# Designing a minibinder against a Bacillales acyl-CoA thioesterase

The target is an acyl-CoA thioesterase from Bacillales.

Target sequence: MECKSQMVVPFGDTDAAQIVYYPNYYRYMDQATHDMFKKSGLSLKALQNERQIIVPLVEATCKFKTSLQHEDIVTIHSTIERAEGKVFHIRHEFKKEGDVLVAIGQEVRAWVSIAQESPKAIEIPETIKRKMKGMDE

Starting binder sequence: GDGERTFRFYDRDGRLLLEFTADPEERSIRFRFFRLPVVSIAAAFERLDERRYRFDIDFYDANGRLRAVLVGDNERARLELS

Computed backbone of the complex, before any changes:
Amino acid sequence: MECKSQMVVPFGDTDAAQIVYYPNYYRYMDQATHDMFKKSGLSLKALQNERQIIVPLVEATCKFKTSLQHEDIVTIHSTIERAEGKVFHIRHEFKKEGDVLVAIGQEVRAWVSIAQESPKAIEIPETIKRKMKGMDE
Amino acid sequence: GDGERTFRFYDRDGRLLLEFTADPEERSIRFRFFRLPVVSIAAAFERLDERRYRFDIDFYDANGRLRAVLVGDNERARLELS
Repeated sequence: MECKSQMVVPFGDTDAAQIVYYPNYYRYMDQATHDMFKKSGLSLKALQNERQIIVPLVEATCKFKTSLQHEDIVTIHSTIERAEGKVFHIRHEFKKEGDVLVAIGQEVRAWVSIAQESPKAIEIPETIKRKMKGMDE
Repeated sequence: GDGERTFRFYDRDGRLLLEFTADPEERSIRFRFFRLPVVSIAAAFERLDERRYRFDIDFYDANGRLRAVLVGDNERARLELS
């Protein structure tokens, strides 16, 4: 499972030095994860509403290489690196014009059922795990 | 100089909720979520001058409800539960 998404940096995401400050990268990664699941046919909205599955964050990390500025065109390449047991790992690669590496982000998310009173992490279904790993036929 | 800095936030029972680590040498920031069911993040940032800043990071659950706000600056941070 992978996705490329593209955005233009809005003025509102930049600080007085006209660079994107770091907390916004976590918002970008979160949206990129939602987009990846939607494009793969496993919309997170549908998973919650139809199967009572949510994917909360366990960890979110970003390494910053080059800054982003207002009006930069950014491509975010998102891939699932690992899906084992109850958790899966997402890599996000941020690049701007000229194939310049901006940042590398990573998310760890759990597969959680809310079908009962207390949310519970459960095993990722084998069919979904294969789809996450790109092994689906 | 000063290396990695880690901030840990606990509930009333002393259980870990959230860990935030900044590493200047690796140019990285990491969040770890323990007993806080976060599905979505929103962020706001305000630079107060050349060296000082404030931030709010809003953590939302699957129902779109605000569960916590991490409020801080370049020296300290506080987690506010909803």

All structures and binding changes here are computed predictions, not measurements.

## Round 1: Ala44 to Arg

Ala44, in the binder's fourth strand, only grazes target Tyr21. Arginine is predicted to leave binding about the same and is not kept. It finds no stable partner on the target, which probably explains its lack of effect.

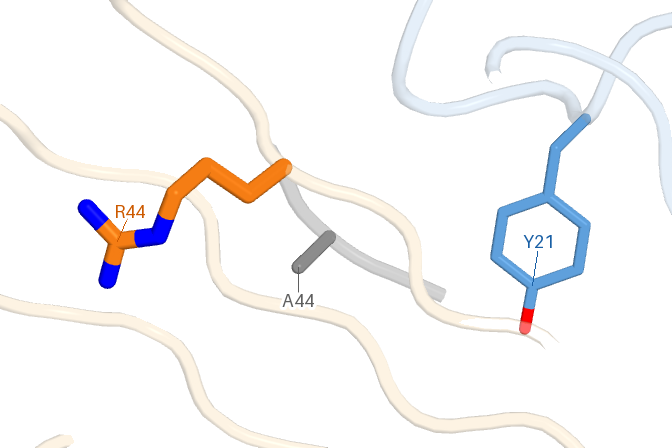
Ala44 to Arg beside target Tyr21, with the old side chain gray, the new one orange and the target blue. The close-ups each come from a single predicted structure, whose polar contacts are dashed; some don't hold up in repeat predictions, and the text doesn't count them.

## Round 2: Phe33 to Met

Binder Phe33, in strand 3, rests against target Leu57 and Val58 and pairs with the Val58 backbone. Predicted binding is weaker with methionine, so phenylalanine stays. Backbone pairing survives, but the Val58 packing goes, as does a salt bridge from binder Arg47 to target Asp15. A flexible chain may cover this hydrophobic patch less well than a ring.

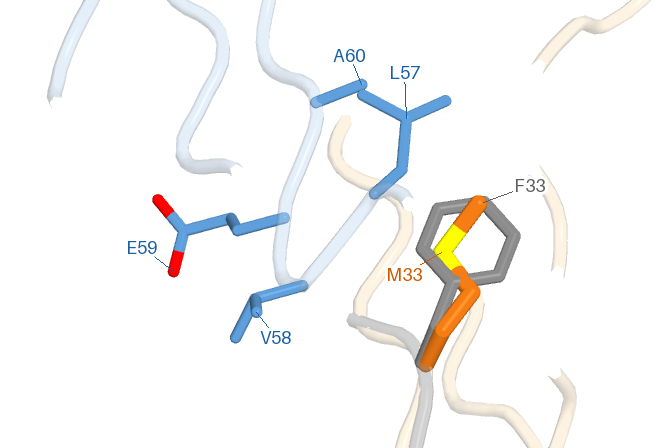
Phe33 to Met, with target Leu57 through Ala60.

## Round 3: Ile29 to Gln

In strand 3, binder Ile29 lies among target Tyr22, Tyr26 and Phe64, while its backbone hydrogen-bonds to Tyr26 and Cys62. The mutation is predicted to strengthen binding and is carried forward. Glutamine still touches Tyr22 and Phe64, and now bonds to Tyr26 through its side chain. This aromatic site apparently welcomes a polar partner for tyrosine.

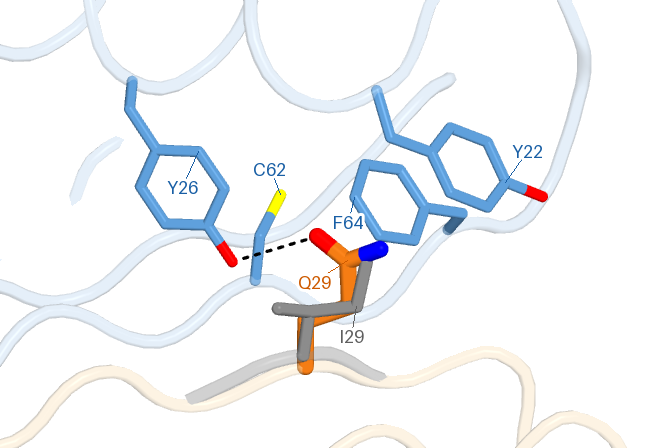
Ile29 to Gln among target Tyr22, Tyr26, Cys62 and Phe64.

## Round 4: Ser28 to Asp and Arg30 to Ala

Also in strand 3, binder Ser28 touches target Lys63, and binder Arg30 lies against target Glu59 and Thr61. The double mutant ranks higher and becomes the best design so far. Asp28 forms a salt bridge with Lys63, Ala30 retains only Thr61, and binder Phe20 gains contact with target Tyr22. The charge pair is a plausible cause, although neither mutation is tested alone.

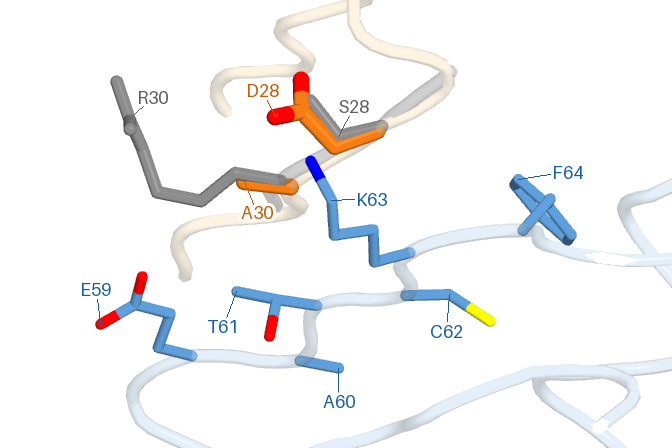
Ser28 to Asp and Arg30 to Ala, with target Glu59 through Phe64.

## Round 5: Gln29 to Ile

Binder Gln29 hydrogen-bonds to target Tyr26 and touches Tyr22 and Phe64. Restoring isoleucine is expected to reduce affinity sharply, and glutamine stays. Isoleucine contacts all three rings but cannot make a side-chain hydrogen bond, which supports a role for the amide. Binder Phe20 also loses its contact with target Tyr22.

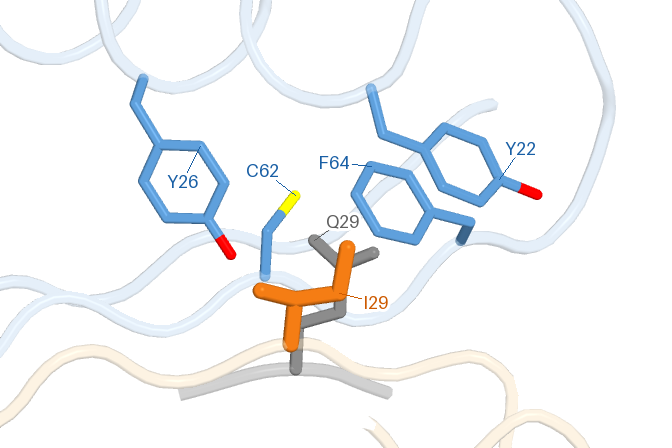
Gln29 to Ile, with target Tyr22, Tyr26, Cys62 and Phe64.

## Round 6: Asp73 to Asn

Binder Asp73, in strand 6, makes only glancing contact with target Tyr21. The mutation is predicted to be harmless but brings no gain and is dropped. Asparagine has no lasting target contact, so this charge seems to matter little.

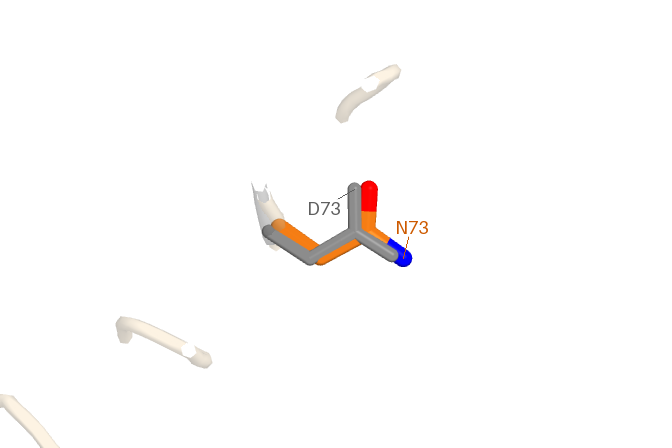
Asp73 to Asn on the binder.

## Round 7: Phe20 to Leu, Ala30 to Leu, Val38 to Ser and Phe45 to Leu

Binder Phe20, in strand 2, touches target Tyr22, and binder Ala30 touches target Thr61. The binder's loop residue Val38 pairs with the backbone of target Leu57, while its Phe45, in strand 4, meets target Thr14, Asp15 and Tyr21. This variant ranks far lower and is discarded. It cannot be placed reliably on the target, so no contacts explain the drop or single out a mutation.

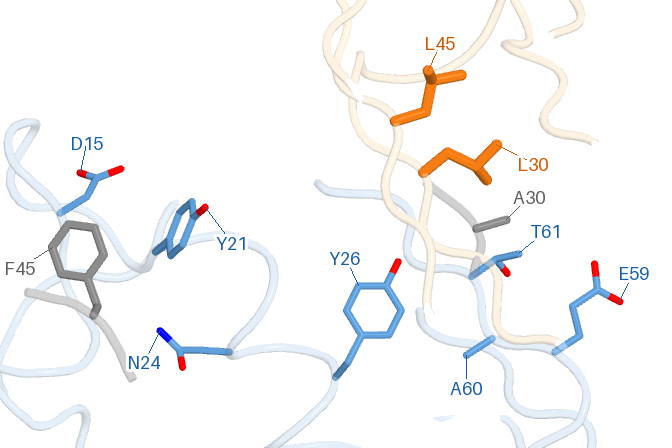
Ala30 to Leu and Phe45 to Leu, with target residues including Asp15, Tyr21 and Thr61.

## Round 8: Phe45 to Met

Binder Phe45, lying against target Thr14, Asp15 and Tyr21, now changes alone. Predicted binding is essentially unchanged, and phenylalanine is retained. Methionine reaches the same residues, suggesting that this patch does not require a ring.

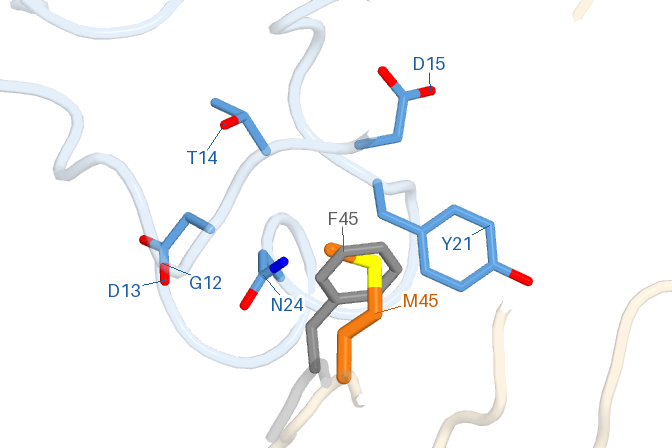
Phe45 to Met near target Thr14, Asp15 and Tyr21.

## Round 9: Gln29 to Ser and Arg47 to Asn

Binder Gln29 occupies the aromatic site, while binder Arg47, in strand 4, touches target Phe11 and bonds to the Asp15 backbone. The pair is predicted to weaken binding and is not kept. Serine still bonds to target Tyr26 but no longer reaches Tyr22 or Phe64. Asn47 contacts target Thr14 and Asp15, and binder Asp28 loses its salt bridge. A hydrogen bond without packing may be insufficient at position 29, though either mutation could be responsible.

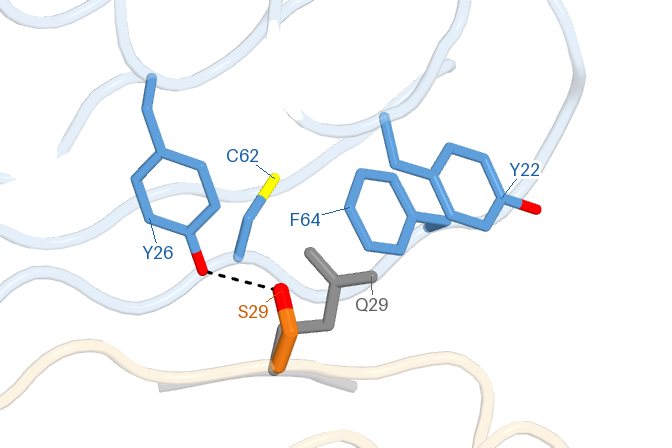
Gln29 to Ser, with target Tyr22, Tyr26, Cys62 and Phe64.

## Round 10: Phe31 to Ala and Phe45 to Tyr

Binder Phe31, in strand 3, leans on target Tyr26 and pairs with the Ala60 backbone; binder Phe45 covers the patch around target Tyr21. Predicted binding is much weaker, and both mutations are rejected. No dependable complex emerges. Losing the ring beside Tyr26 could be costly, but so could the added hydroxyl at position 45.

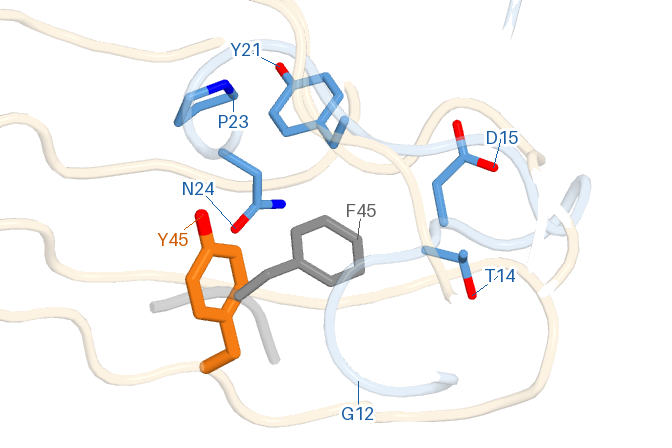
Phe45 to Tyr, overlaid on the earlier design's pose near target Thr14, Asp15 and Tyr21.

## Round 11: Val38 to Trp

Binder Val38 contacts target Leu57 through a backbone hydrogen bond. Tryptophan is predicted to be very harmful, so valine stays. The binding arrangement becomes uncertain; perhaps the bulky indole keeps the two backbones apart.

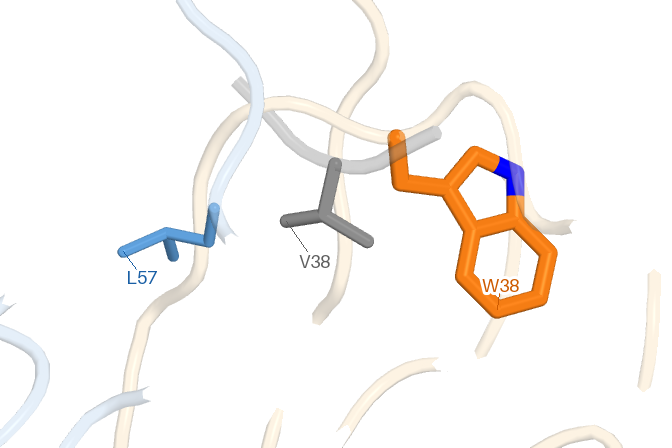
Val38 to Trp, overlaid on the earlier design's pose beside target Leu57.

## Round 12: Gln29 to Ala

Binder Gln29 reaches target Tyr22, Tyr26 and Phe64 with its side chain. Alanine ranks far below the best design so far and is dropped. Backbone hydrogen bonds remain, but the packing and the side-chain bond to Tyr26 vanish, along with the salt bridge from binder Asp28. The site appears to need both reach and polarity.

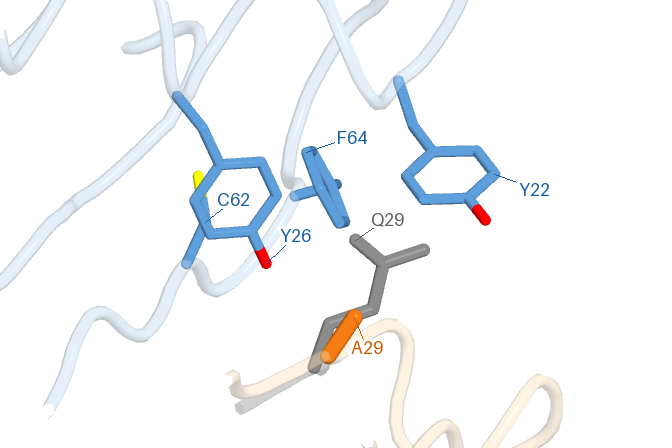
Gln29 to Ala, with target Tyr22, Tyr26, Cys62 and Phe64.

## Round 13: Gln29 to Arg, Val39 to Gly, Phe55 to Leu and Asn63 to Leu

Binder Gln29 sits at the aromatic site, and binder Val39, in strand 4, touches target Pro56 and bonds through its backbone to Arg109. Binder Phe55, in strand 5, meets target Tyr21 and Pro23, while the loop residue Asn63 bonds to target Gln48. Together the mutations are expected to reduce affinity greatly, and none is kept. Without a trustworthy model of the complex, the cause remains open.

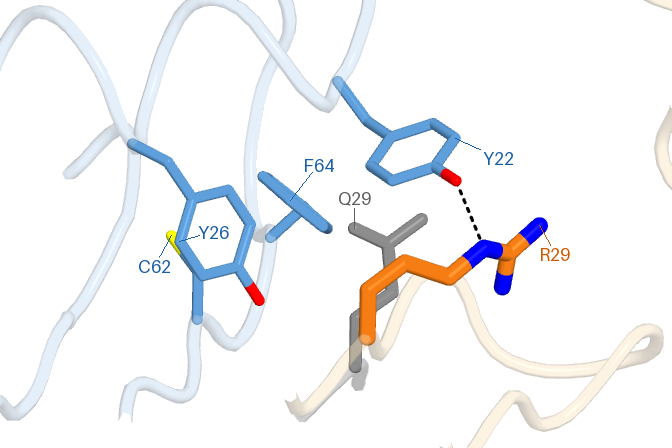
Gln29 to Arg, with target Tyr22, Tyr26, Cys62 and Phe64.

## Round 14: Glu50 to Gln

Glu50, in a binder loop, just brushes target Ala16. The mutant ranks lower and is set aside. Glutamine makes the same faint contact, while binder Phe20, Arg47 and Phe55 lose packing against target Tyr22, Phe11 and Pro23, respectively. The local contact does not explain these losses.

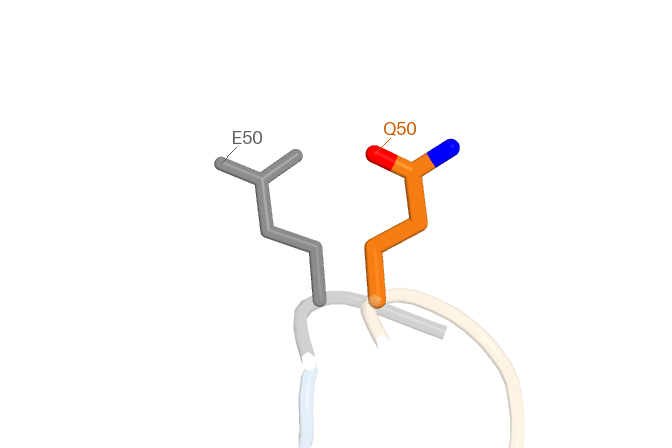
Glu50 to Gln on the binder.

## Round 15: Arg32 to Tyr, Ser40 to Lys, Ala42 to Gln and Phe45 to His

Binder Arg32, in strand 3, forms a salt bridge with target Glu59. In strand 4, Ser40 bonds to target His34, Ala42 grazes target Arg27, and Phe45 covers the patch around target Tyr21. The combination is predicted to weaken binding severely and is discarded. No clear docking arrangement results. A lost salt bridge or crowding along strand 4 could contribute.

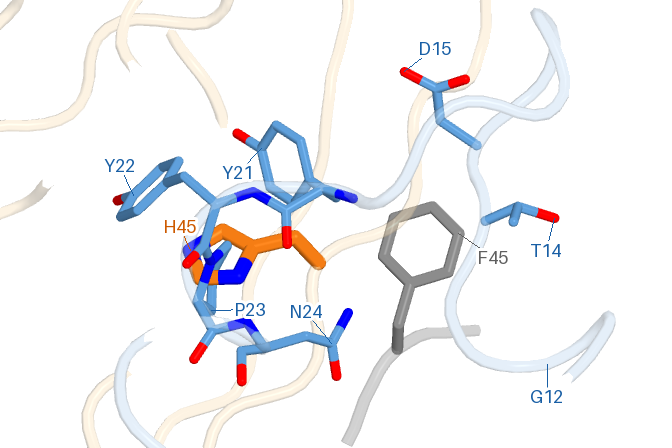
Phe45 to His, overlaid on the earlier design's pose near target Thr14, Asp15 and Tyr21.

## Round 16: Phe33 to Leu

Binder Phe33 now spans target Leu57, Val58 and Glu59. With leucine, predicted binding is far weaker, so phenylalanine remains. The variant has no reliable placement. Since methionine also ranks lower, the ring's size and shape probably matter beyond hydrophobicity alone.

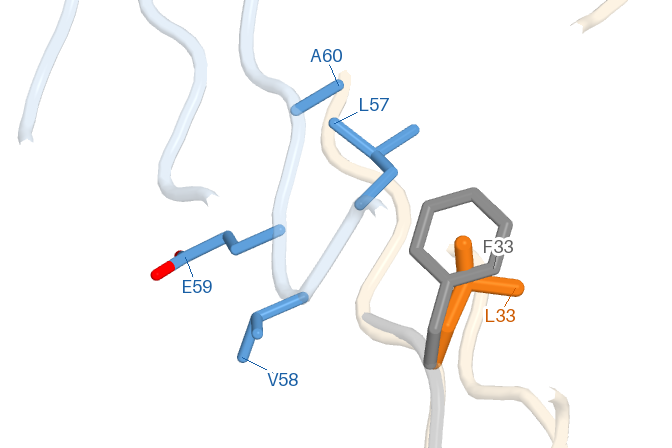
Phe33 to Leu, with target Leu57 through Ala60.

## Round 17: Ala30 to Arg, Val39 to Ser, Ile57 to Ala and Glu75 to Arg

Binder Ala30 touches target Thr61, Val39 touches target Pro56, and Ile57, in strand 5, touches target Pro23. Glu75, in a binder loop, has no persistent target contact. This variant ranks far higher, and all four mutations are kept.

Arg30 regains target Glu59. Ser39 gives up Pro56 but keeps its backbone bond to target Arg109, while Ala57 and Arg75 have no stable target partners. The binder also shifts. Its Ser40 meets target Asp30, and the backbones of its Ile41 and Ala43 bond to target Arg27 and Asn24, while its Phe20 and Gln29 leave target Tyr22. Smaller side chains at positions 39 and 57 may let strand 4 settle closer, but no single mutation can be credited.

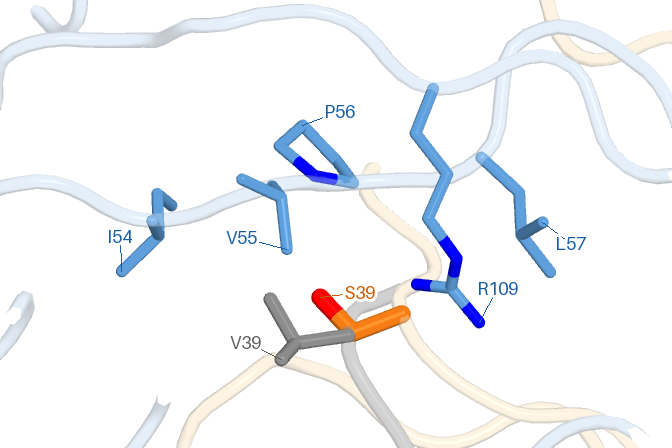
Val39 to Ser, with target Ile54 through Leu57 and Arg109.

## What this target wants from a binder

The best design overall comes from round 17 and ranks far above the start. It carries Asp28, Gln29, Ser39, Ala57 and Arg75, with the original Arg30 restored.

Final binder sequence: GDGERTFRFYDRDGRLLLEFTADPEERDQRFRFFRLPVSSIAAAFERLDERRYRFDADFYDANGRLRAVLVGDNRRARLELS

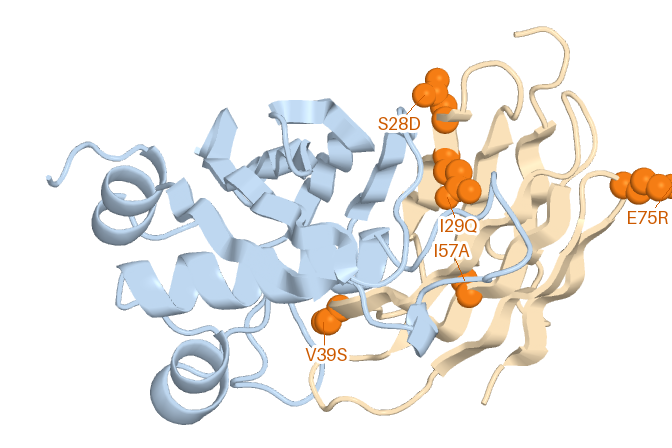
The final complex, with the target pale blue, the binder pale orange and side chains that differ from the start as orange spheres.

The predictions favor a binder whose strand 3 pairs, backbone to backbone, with the target strand from Val58 to Phe64. Position 29 does best with glutamine, which both packs against target Phe64 and hydrogen-bonds to Tyr26. Position 33 prefers phenylalanine over target Leu57 and Val58. Binder Phe31 against target Tyr26, and salt bridges from binder Asp28 and Arg32 to target Lys63 and Glu59, complete this edge, though their individual contributions are untested.

They also favor backbone hydrogen bonds from strand 4 to target Tyr22, Asn24 and Arg27, seen with small residues at binder positions 39 and 57. They argue against isoleucine or alanine at position 29, methionine or leucine at 33, tryptophan at 38 and, for unclear reasons, glutamine at 50.